Tuning an antibody Fv against a Pacearchaeota protein

The target is the homing endonuclease LAGLIDADG domain-containing protein from Candidatus Pacearchaeota.

Target sequence, possibly one domain of the protein: MKLKPSAKMKRRYLLIRGGKKDIENAILDYIGILGWANSSPYFVGQKGKEWILAVNRKELDRVKASFAVYPEKIEVIKVSGTLRGIK

Starting Fv, numbered sequentially along each chain: VH: QVQLVQSGAEVKKPGASVKVSCKASGYTYGVNLINWVRQATGQGLEWMGWMNMKYGRAGYAQKFQGRVTMTRNTSISTAYMELSSLRSEDTAVYYCARLQPSFDSGGGDYLGVWGQGTTVTVSS VL: QSVLTQPPSVSAAPGQKVTISCSGSSSNIGKFSVYWYQQLPGTAPKLLIYSNNQRPSGIPDRFSGSKSGTSATLGITGLQTGDEADYYCGTGDADVTLAHVFGGGTKLTVL

Structure prediction before any mutation:
């Protein structure tokens, strides 16, 4: 049996002020390892002091909620459907 | 299965405070946010805020900023909502409700399990 | 004024069908899943529909939900007198993380 390419995941890009480890821990604490896999977070790079994080569009709101409840401050500065829109 | 059991009815005078408790029993996994929603007689539902049982962090609706405090005691699985500087328009039934994750498209989590409600009457 | 707009009342005879609308905006219904609650007199709200059109266990299939654009609809067929209740729609809010916004409620009368 041949595996077909998966359908393209639509992404959202977040510009985030906060520690990289805090961002990762917040997501894992809130939605667990399955939620991490579903959100497929990927650090694209940095813009100054802020991280650029790509996530599955369907999970954006859970990712934002994870930052809101986390005890260390994680601030979402901007959200865009394109990487260009983050710059 | 989660059940939420709230403290009994309260009668208060204007200017006082009230603290309503919400004890969670049964099994809870993952996200454990307790929300507070109130309903004045003959009126609709009004969201007041959320509190995370694990970390104790809370977020409040703008209308209640400065008057509401949401806390918990993890050793007895109990959430609390305290509303200060009470006025007659705070007369309502106060509900706690647990956030349930939605795993389908659309992304919205919802209030799936509700406490029985606590009637708070503010009168002179 | 509620954030989401519902008709204040609807009525129909036993056995008939009724729909209850819920109108919002791009920042709430247009972005988030819609849920519906039934509130029988003197009781706490009970989850009726989640994720726009999903029924929790124990909710009969004569209750249905749908969402289109910035509006949602609750459908009830085979009306029974026990369906007399207030019905609320709810959803999230793009401007306030973890907030819940509700409709003003619809009183269903079964005549």
């Amino acid at each position: 049996m041949k595996l077909k390419p998966s359908a393209k995941m639509k992404r959202r890009y977040l510009l985030i002020r906060g520690g990289k480890k805090d961002i990762e821990n917040a997501i894992l604490d809130y939605i667990g390892i399955l939620g991490w896999a579903n959100s497929s977070p990927y650090f694209v790079g940095q813009k100054g002091k802020e991280w650029i994080l790509a996530v599955n569009r369907k999970e954006l709101d859970r990712v934002k909620a994870s930052f809101a409840v986390y005890p260390e401050k994680i601030e979402v500065i901007k959200v865009s459907g394109t990487l260009r829109g983050i710059k | 299965q989660v059940q939420l059991v709230q403290s009994g009815a309260e009668v208060k005078k204007p200017g006082a405070s009230v603290k309503v408790s919400c004890k969670a029993s049964g099994y809870t996994y993952g996200v454990n946010l307790i929300n507070w929603v109130r309903q004045a007689t003959g009126q609709g539902l009004e969201w007041m805020g959320w509190m995370n049982m694990k970390y104790g962090r809370a977020g409040y609706a703008q209308k209640f900023q400065g008057r509401v405090t949401m806390t918990r005691n993890t050793s007895i699985s109990t959430a609390y909502m305290e509303l200060s500087s009470l006025r007659s328009e705070d007369t309502a039934v106060y509900y706690c409700a647990r956030l349930q994750p939605s795993f389908d498209s659309g992304g919205g989590d919802y209030l799936g399990v509700w406490g029985q409600g606590t009637t708070v009457t503010v009168s002179s | 004024q509620s954030v989401l707009t519902q008709p204040p009342s609807v009525s129909a005879a036993p056995g008939q069908k009724v729909t209850i609308s819920c109108s919002g905006s791009s920042s709430n219904i247009g972005k988030f899943s819609v849920y519906w609650y039934q509130q029988l007199p003197g009781t706490a709200p009970k989850l009726l529909i989640y994720s726009n059109n999903q029924r929790p266990s124990g909710i009969p299939d004569r209750f249905s939900g749908s969402k289109s654009g910035t509006s949602a609809t609750l459908g009830i067929t085979g009306l029974q007198t026990g369906d007399e209740a207030d019905y609320y729609c709810g959803t999230g809010d793009a401007d306030v993380t973890l907030a819940h916004v509700f409709g003003g409620g619809t009183k269903l009368t079964v005549l």

All the structures and binding effects below come from a prediction model, and none is measured in a lab.

Round 1 is light-chain T97→L in CDR-L3, where the threonine rests against target A65. Predicted binding is essentially unaffected, so the starting Fv remains the reference, meaning the best design so far, on which each new swap is made. The leucine keeps the A65 contact and also reaches target K64, but covering more of this helix seems to add little.

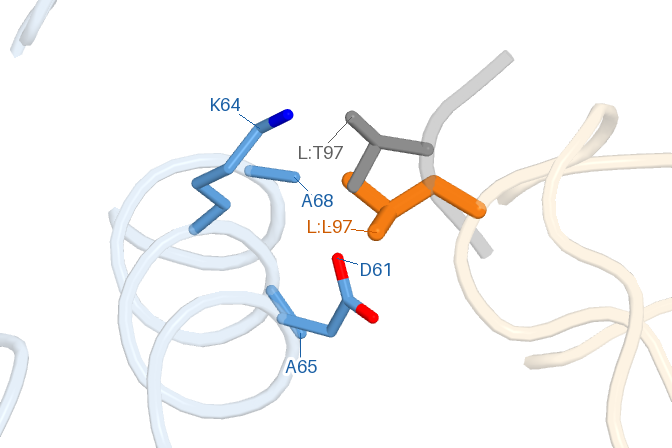
Light-chain T97→L beside target K64 and A65, with the old side chain gray, the new one orange and target residues blue. The close-ups each come from a single predicted structure, whose polar contacts are dashed; the text counts only contacts that most of the models share.

Round 2 is heavy-chain V31→F in CDR-H1, where the valine touches target Y30. With phenylalanine in place, the binder is predicted to roughly match the reference, and valine stays. The ring meets the same tyrosine and finds no other partner, which suggests that a small hydrophobic side chain already does the job.

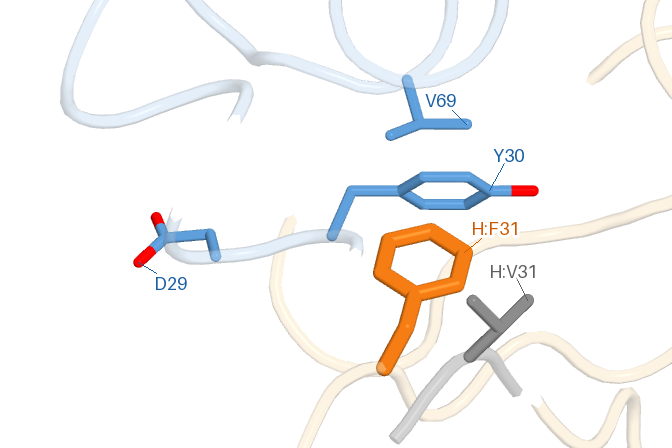
Heavy-chain V31→F with target D29, Y30 and V69.

Round 3 is heavy-chain Y55→K in CDR-H2. The tyrosine hydrogen-bonds to target D29 and lies against Y70 and P71 in a target loop. Carrying lysine, the binder has weaker predicted binding than the reference, so the swap is dropped. The model cannot place this variant reliably, leaving no new contacts to read. Lysine could in principle pair with an aspartate, but its flexible chain is probably a poor substitute for a flat ring.

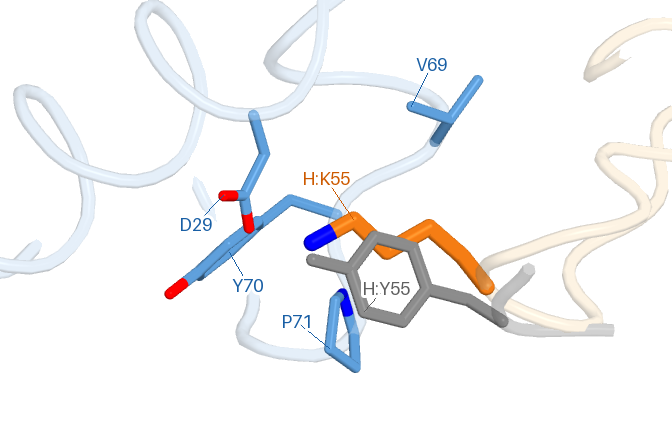
Heavy-chain Y55→K laid onto the reference pose, near target D29, Y70 and P71.

Round 4 is heavy-chain Y55→I, replacing the same tyrosine between target D29 and the Y70 and P71 loop. Predicted binding suffers badly, and tyrosine stays. Again no trustworthy pose emerges. Isoleucine is branched and has no side-chain hydrogen bond to offer, so hydrophobic bulk alone appears insufficient.

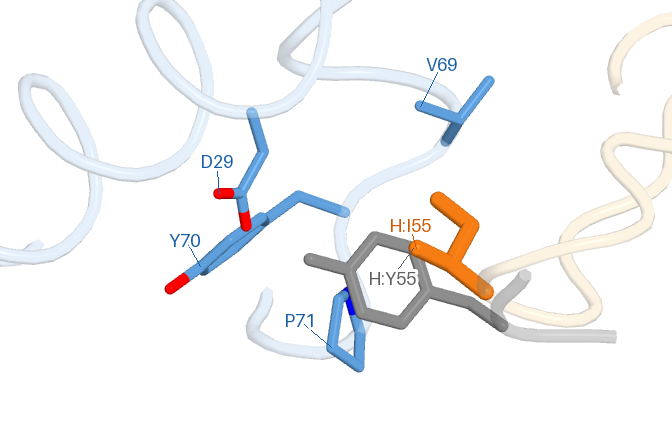
Heavy-chain Y55→I overlaid on the reference pose, with target D29, Y70 and P71.

Round 5 is heavy-chain N52→R in CDR-H2, where the asparagine sits against target V69. With arginine in place, the binder is predicted to outbind the reference and takes over that role. Arginine keeps the V69 contact and adds a salt bridge to target D29. That charge pair is the likely source of the gain, and it seems to outweigh heavy-chain L33 losing touch with target V69 and heavy-chain Y55 with target Y70.

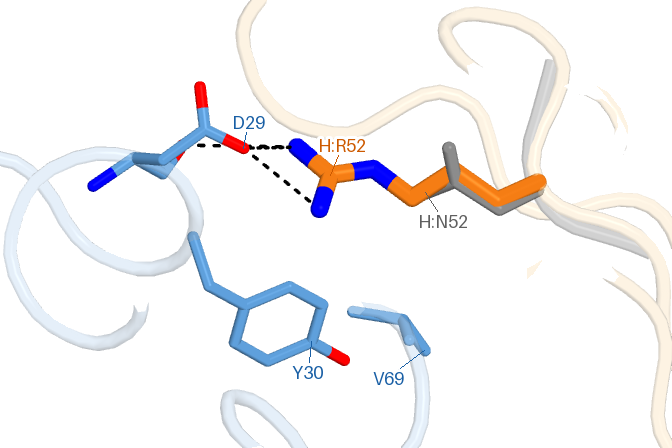
Heavy-chain N52→R with target D29, Y30 and V69.

Round 6 is heavy-chain R57→K, also in CDR-H2. In the current reference, this arginine hydrogen-bonds to the backbone of target A68 and Y70 and leans on V69. Carrying lysine, the binder improves in predicted binding and becomes the reference. Lysine makes the same contacts, so these do not explain the gain. The differences turn up in CDR-H3, where heavy-chain S105 and the G106 backbone now hydrogen-bond to target E59, and the heavy-chain G107 backbone to target R62. The benefit may be indirect, through a small change in how the Fv sits.

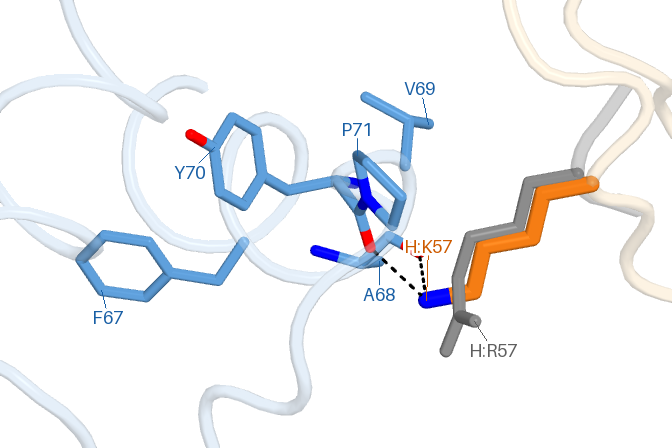
Heavy-chain R57→K beside target A68, V69 and Y70.

Round 7 is light-chain L98→Y in CDR-L3, where the leucine nestles against target A65. Modelled binding suffers heavily, and leucine is retained. The tyrosine finds no lasting partner, and neighbouring light-chain T97 also comes away from A65. Heavy-chain Y55 regains target Y70 and heavy-chain D109 picks up a hydrogen bond to target Y30, without making up the loss. An alanine lets side chains come close to its helix, and the longer, rigid tyrosine probably cannot fit at that range.

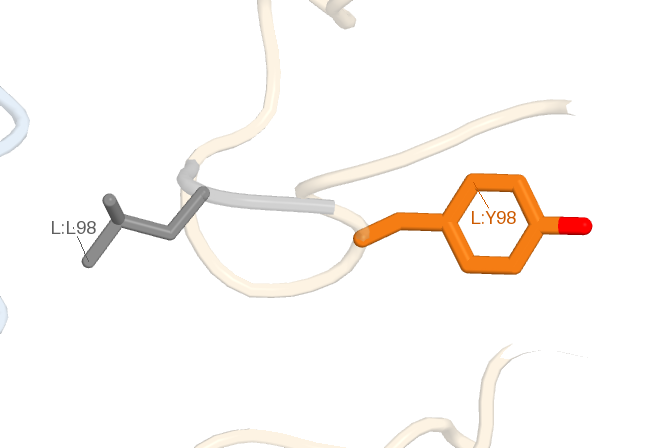
Light-chain L98→Y, with the previous binder laid onto the new pose.

Round 8 is heavy-chain F103→D in CDR-H3, where the phenylalanine only grazes target N38 and R62. With aspartate in place, the binder is expected to bind about as well as the reference, which stays as it is. The aspartate makes no stable contact, even with the positively charged R62. Presumably the ring contributes little here, and the acid adds little in return.

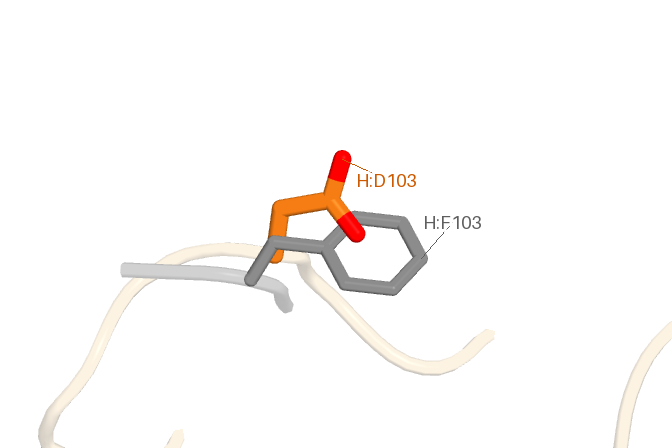
Heavy-chain F103→D, with no target residue close enough to be drawn.

Round 9 is light-chain K31→R in CDR-L1, where the lysine forms a salt bridge with target D61. Carrying arginine, the binder has better predicted binding than the reference, and the swap is kept. The bridge persists, although the arginine lies near the like charge of target K64, and heavy-chain S105 and G106 lose their hydrogen bonds to target E59. Arginine's broad guanidinium group may pair better with the carboxylate, but the contacts alone do not settle it.

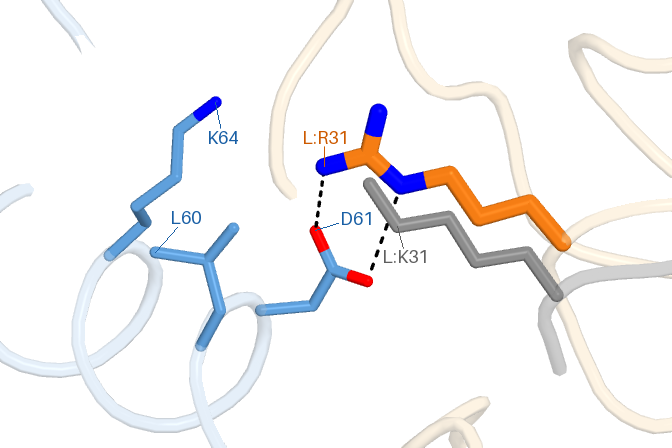
Light-chain K31→R with target L60, D61 and K64.

Round 10 is heavy-chain Y55→R. At this stage the tyrosine hydrogen-bonds to target D29 and presses against both D29 and P71. Predicted binding falls sharply, and the reference stands. The model gives no dependable placement for the variant. As with lysine, a positive charge does not seem to replace the ring and its hydroxyl, perhaps in part because heavy-chain R52 already pairs with D29.

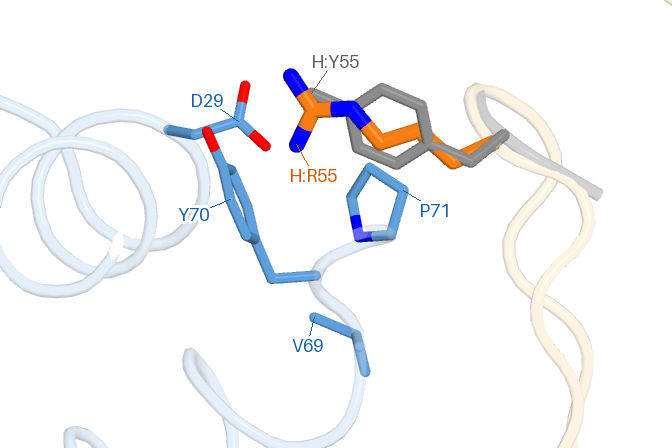
Heavy-chain Y55→R laid onto the reference pose, near target D29 and P71.

Round 11 is heavy-chain P101→L in CDR-H3, where the proline has no consistent contact with the target. With leucine in place, the binder is predicted to outbind the reference and replaces it. The leucine settles against target Y30 and I31, and heavy-chain F103 now meets target L34. Meanwhile heavy-chain L33 loses target Y30, and heavy-chain W50 loses target A68. Covering this hydrophobic patch plausibly helps, though freeing the loop backbone from proline could matter as well.

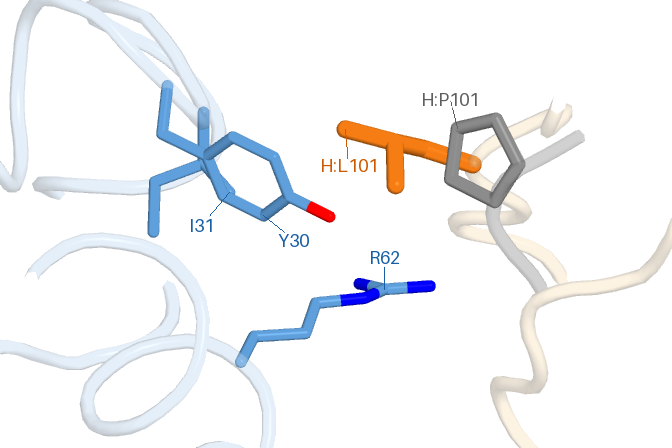
Heavy-chain P101→L with target Y30, I31 and R62.

Round 12 is heavy-chain R52→K. The arginine holds target D29 through both a salt bridge and a hydrogen bond to its backbone, while touching target V69. Carrying lysine, the binder is severely impaired in predicted binding, so arginine stays. The variant's pose is too uncertain to interpret. Since the charge is conserved, the position probably depends on arginine's reach and its ability to donate hydrogen bonds in several directions.

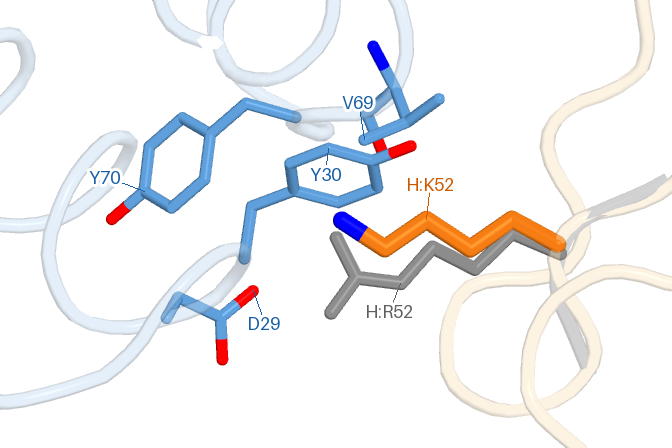
Heavy-chain R52→K overlaid on the reference pose, with target D29 and V69.

Round 13 is heavy-chain W50→V in CDR-H2, where the tryptophan lies against target V69. Computed binding suffers greatly, and the swap is discarded. No reliable complex comes out of the model. Valine is likely too small to fill the space of the indole ring, which may also support the surrounding binder loops.

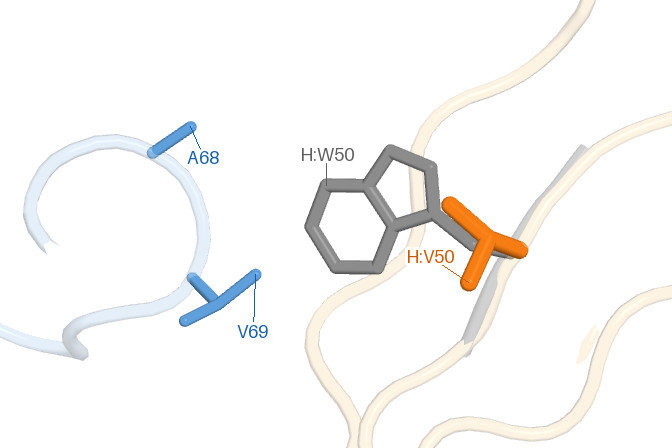
Heavy-chain W50→V laid onto the reference pose, beside target A68 and V69.

Round 14 is heavy-chain F103→D again, now in a background where the phenylalanine contacts target L34 and R62. With aspartate in place, the binder is predicted to be about level with the reference, and phenylalanine stays. The aspartate has no steady partner, heavy-chain L101 slips off target I31, and heavy-chain S105 regains its hydrogen bond to target E59. These changes may cancel, but taken with round 8 they suggest that the ring is dispensable.

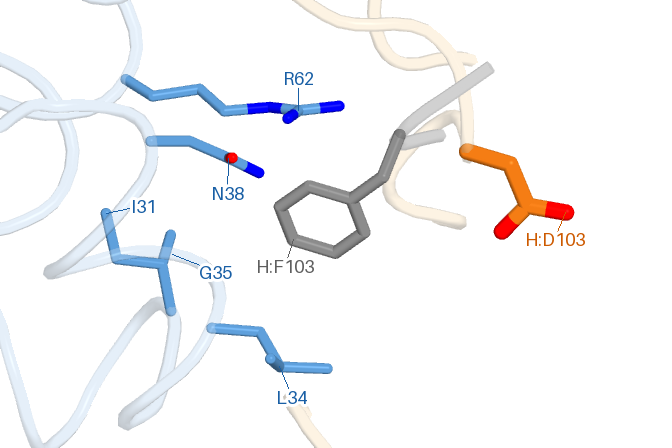
Heavy-chain F103→D with target I31, L34, N38 and R62.

Round 15 is heavy-chain L101→K, replacing the leucine that covers target Y30 and I31. Carrying lysine, the binder is practically unchanged in predicted binding, so the reference keeps leucine. The lysine lies along Y30 and hydrogen-bonds to its backbone, but misses I31. Heavy-chain L33 and W50 recover target Y30 and A68 respectively, while heavy-chain F103 loses target L34. Because such different side chains do equally well, the gain in round 11 probably owes more to reaching Y30 or removing proline than to covering I31.

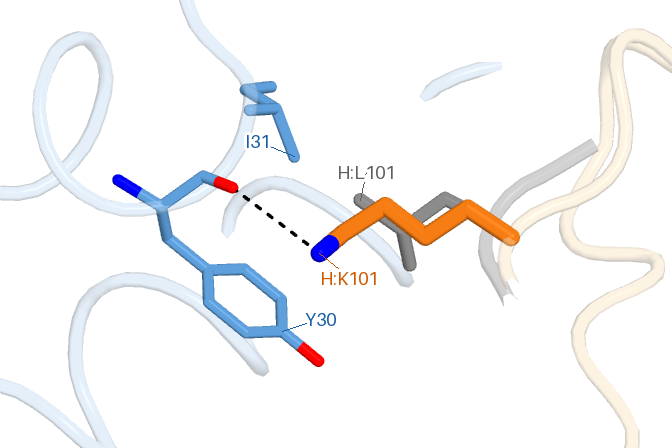
Heavy-chain L101→K beside target Y30 and I31.

Round 16 is heavy-chain Y55→S, replacing the tyrosine that hydrogen-bonds to target D29 and rests on D29 and P71. Predicted binding drops steeply, and tyrosine is kept. The model does not settle on a pose. Serine has a hydroxyl, but likely holds it too close to the backbone to reach D29, and it has no ring to lay against P71.

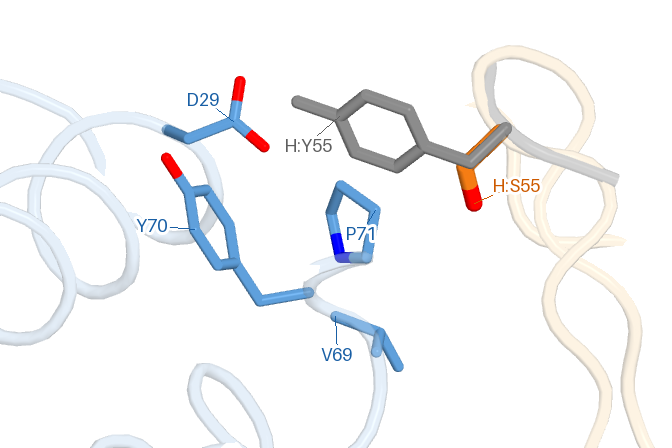
Heavy-chain Y55→S overlaid on the reference pose, near target D29 and P71.

The best design overall is the reference from round 11, carrying heavy-chain N52→R, R57→K and P101→L together with light-chain K31→R. It is predicted to bind far better than the starting Fv, and its interface is modelled with confidence.

Final sequence: VH: QVQLVQSGAEVKKPGASVKVSCKASGYTYGVNLINWVRQATGQGLEWMGWMRMKYGKAGYAQKFQGRVTMTRNTSISTAYMELSSLRSEDTAVYYCARLQLSFDSGGGDYLGVWGQGTTVTVSS VL: QSVLTQPPSVSAAPGQKVTISCSGSSSNIGRFSVYWYQQLPGTAPKLLIYSNNQRPSGIPDRFSGSKSGTSATLGITGLQTGDEADYYCGTGDADVTLAHVFGGGTKLTVL

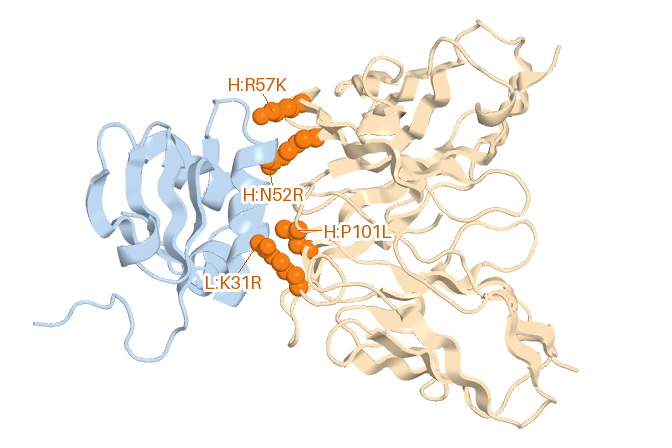
The whole final complex, with the target pale blue, the binder pale orange and the side chains that differ from the start as orange spheres.

What the predictions favor most is a CDR-H2 that spans target D29 and the target stretch from A68 to P71. In the final design, heavy-chain R52 and K54 form salt bridges with D29, and heavy-chain Y55 hydrogen-bonds to it while covering P71. Shape seems to count as much as charge here. On the heavy chain, the model prefers arginine at 52, tyrosine at 55, the large tryptophan at 50 against target V69, and lysine over arginine at 57, facing the target backbone.

Along the target helix that carries D61, R62 and A65, the predictions favor complementary charges and a close fit. That means arginine at light-chain 31 for D61 and leucine at light-chain 98 for A65. Heavy-chain D109 and the S102 backbone engage target R62, and light-chain F32 touches target D61, though no round tests these. Near target Y30, heavy-chain 101 is better served by leucine or lysine than by proline.

The swaps to avoid, going by the model, are lysine, arginine, isoleucine or serine at heavy-chain 55, lysine at heavy-chain 52, valine at heavy-chain 50 and tyrosine at light-chain 98. Extra bulk at heavy-chain 31 or light-chain 97 brings no clear predicted benefit, and neither does an acid at heavy-chain 103. Treat lysine and arginine as separate choices at each site, because the predicted preference runs in both directions on this target.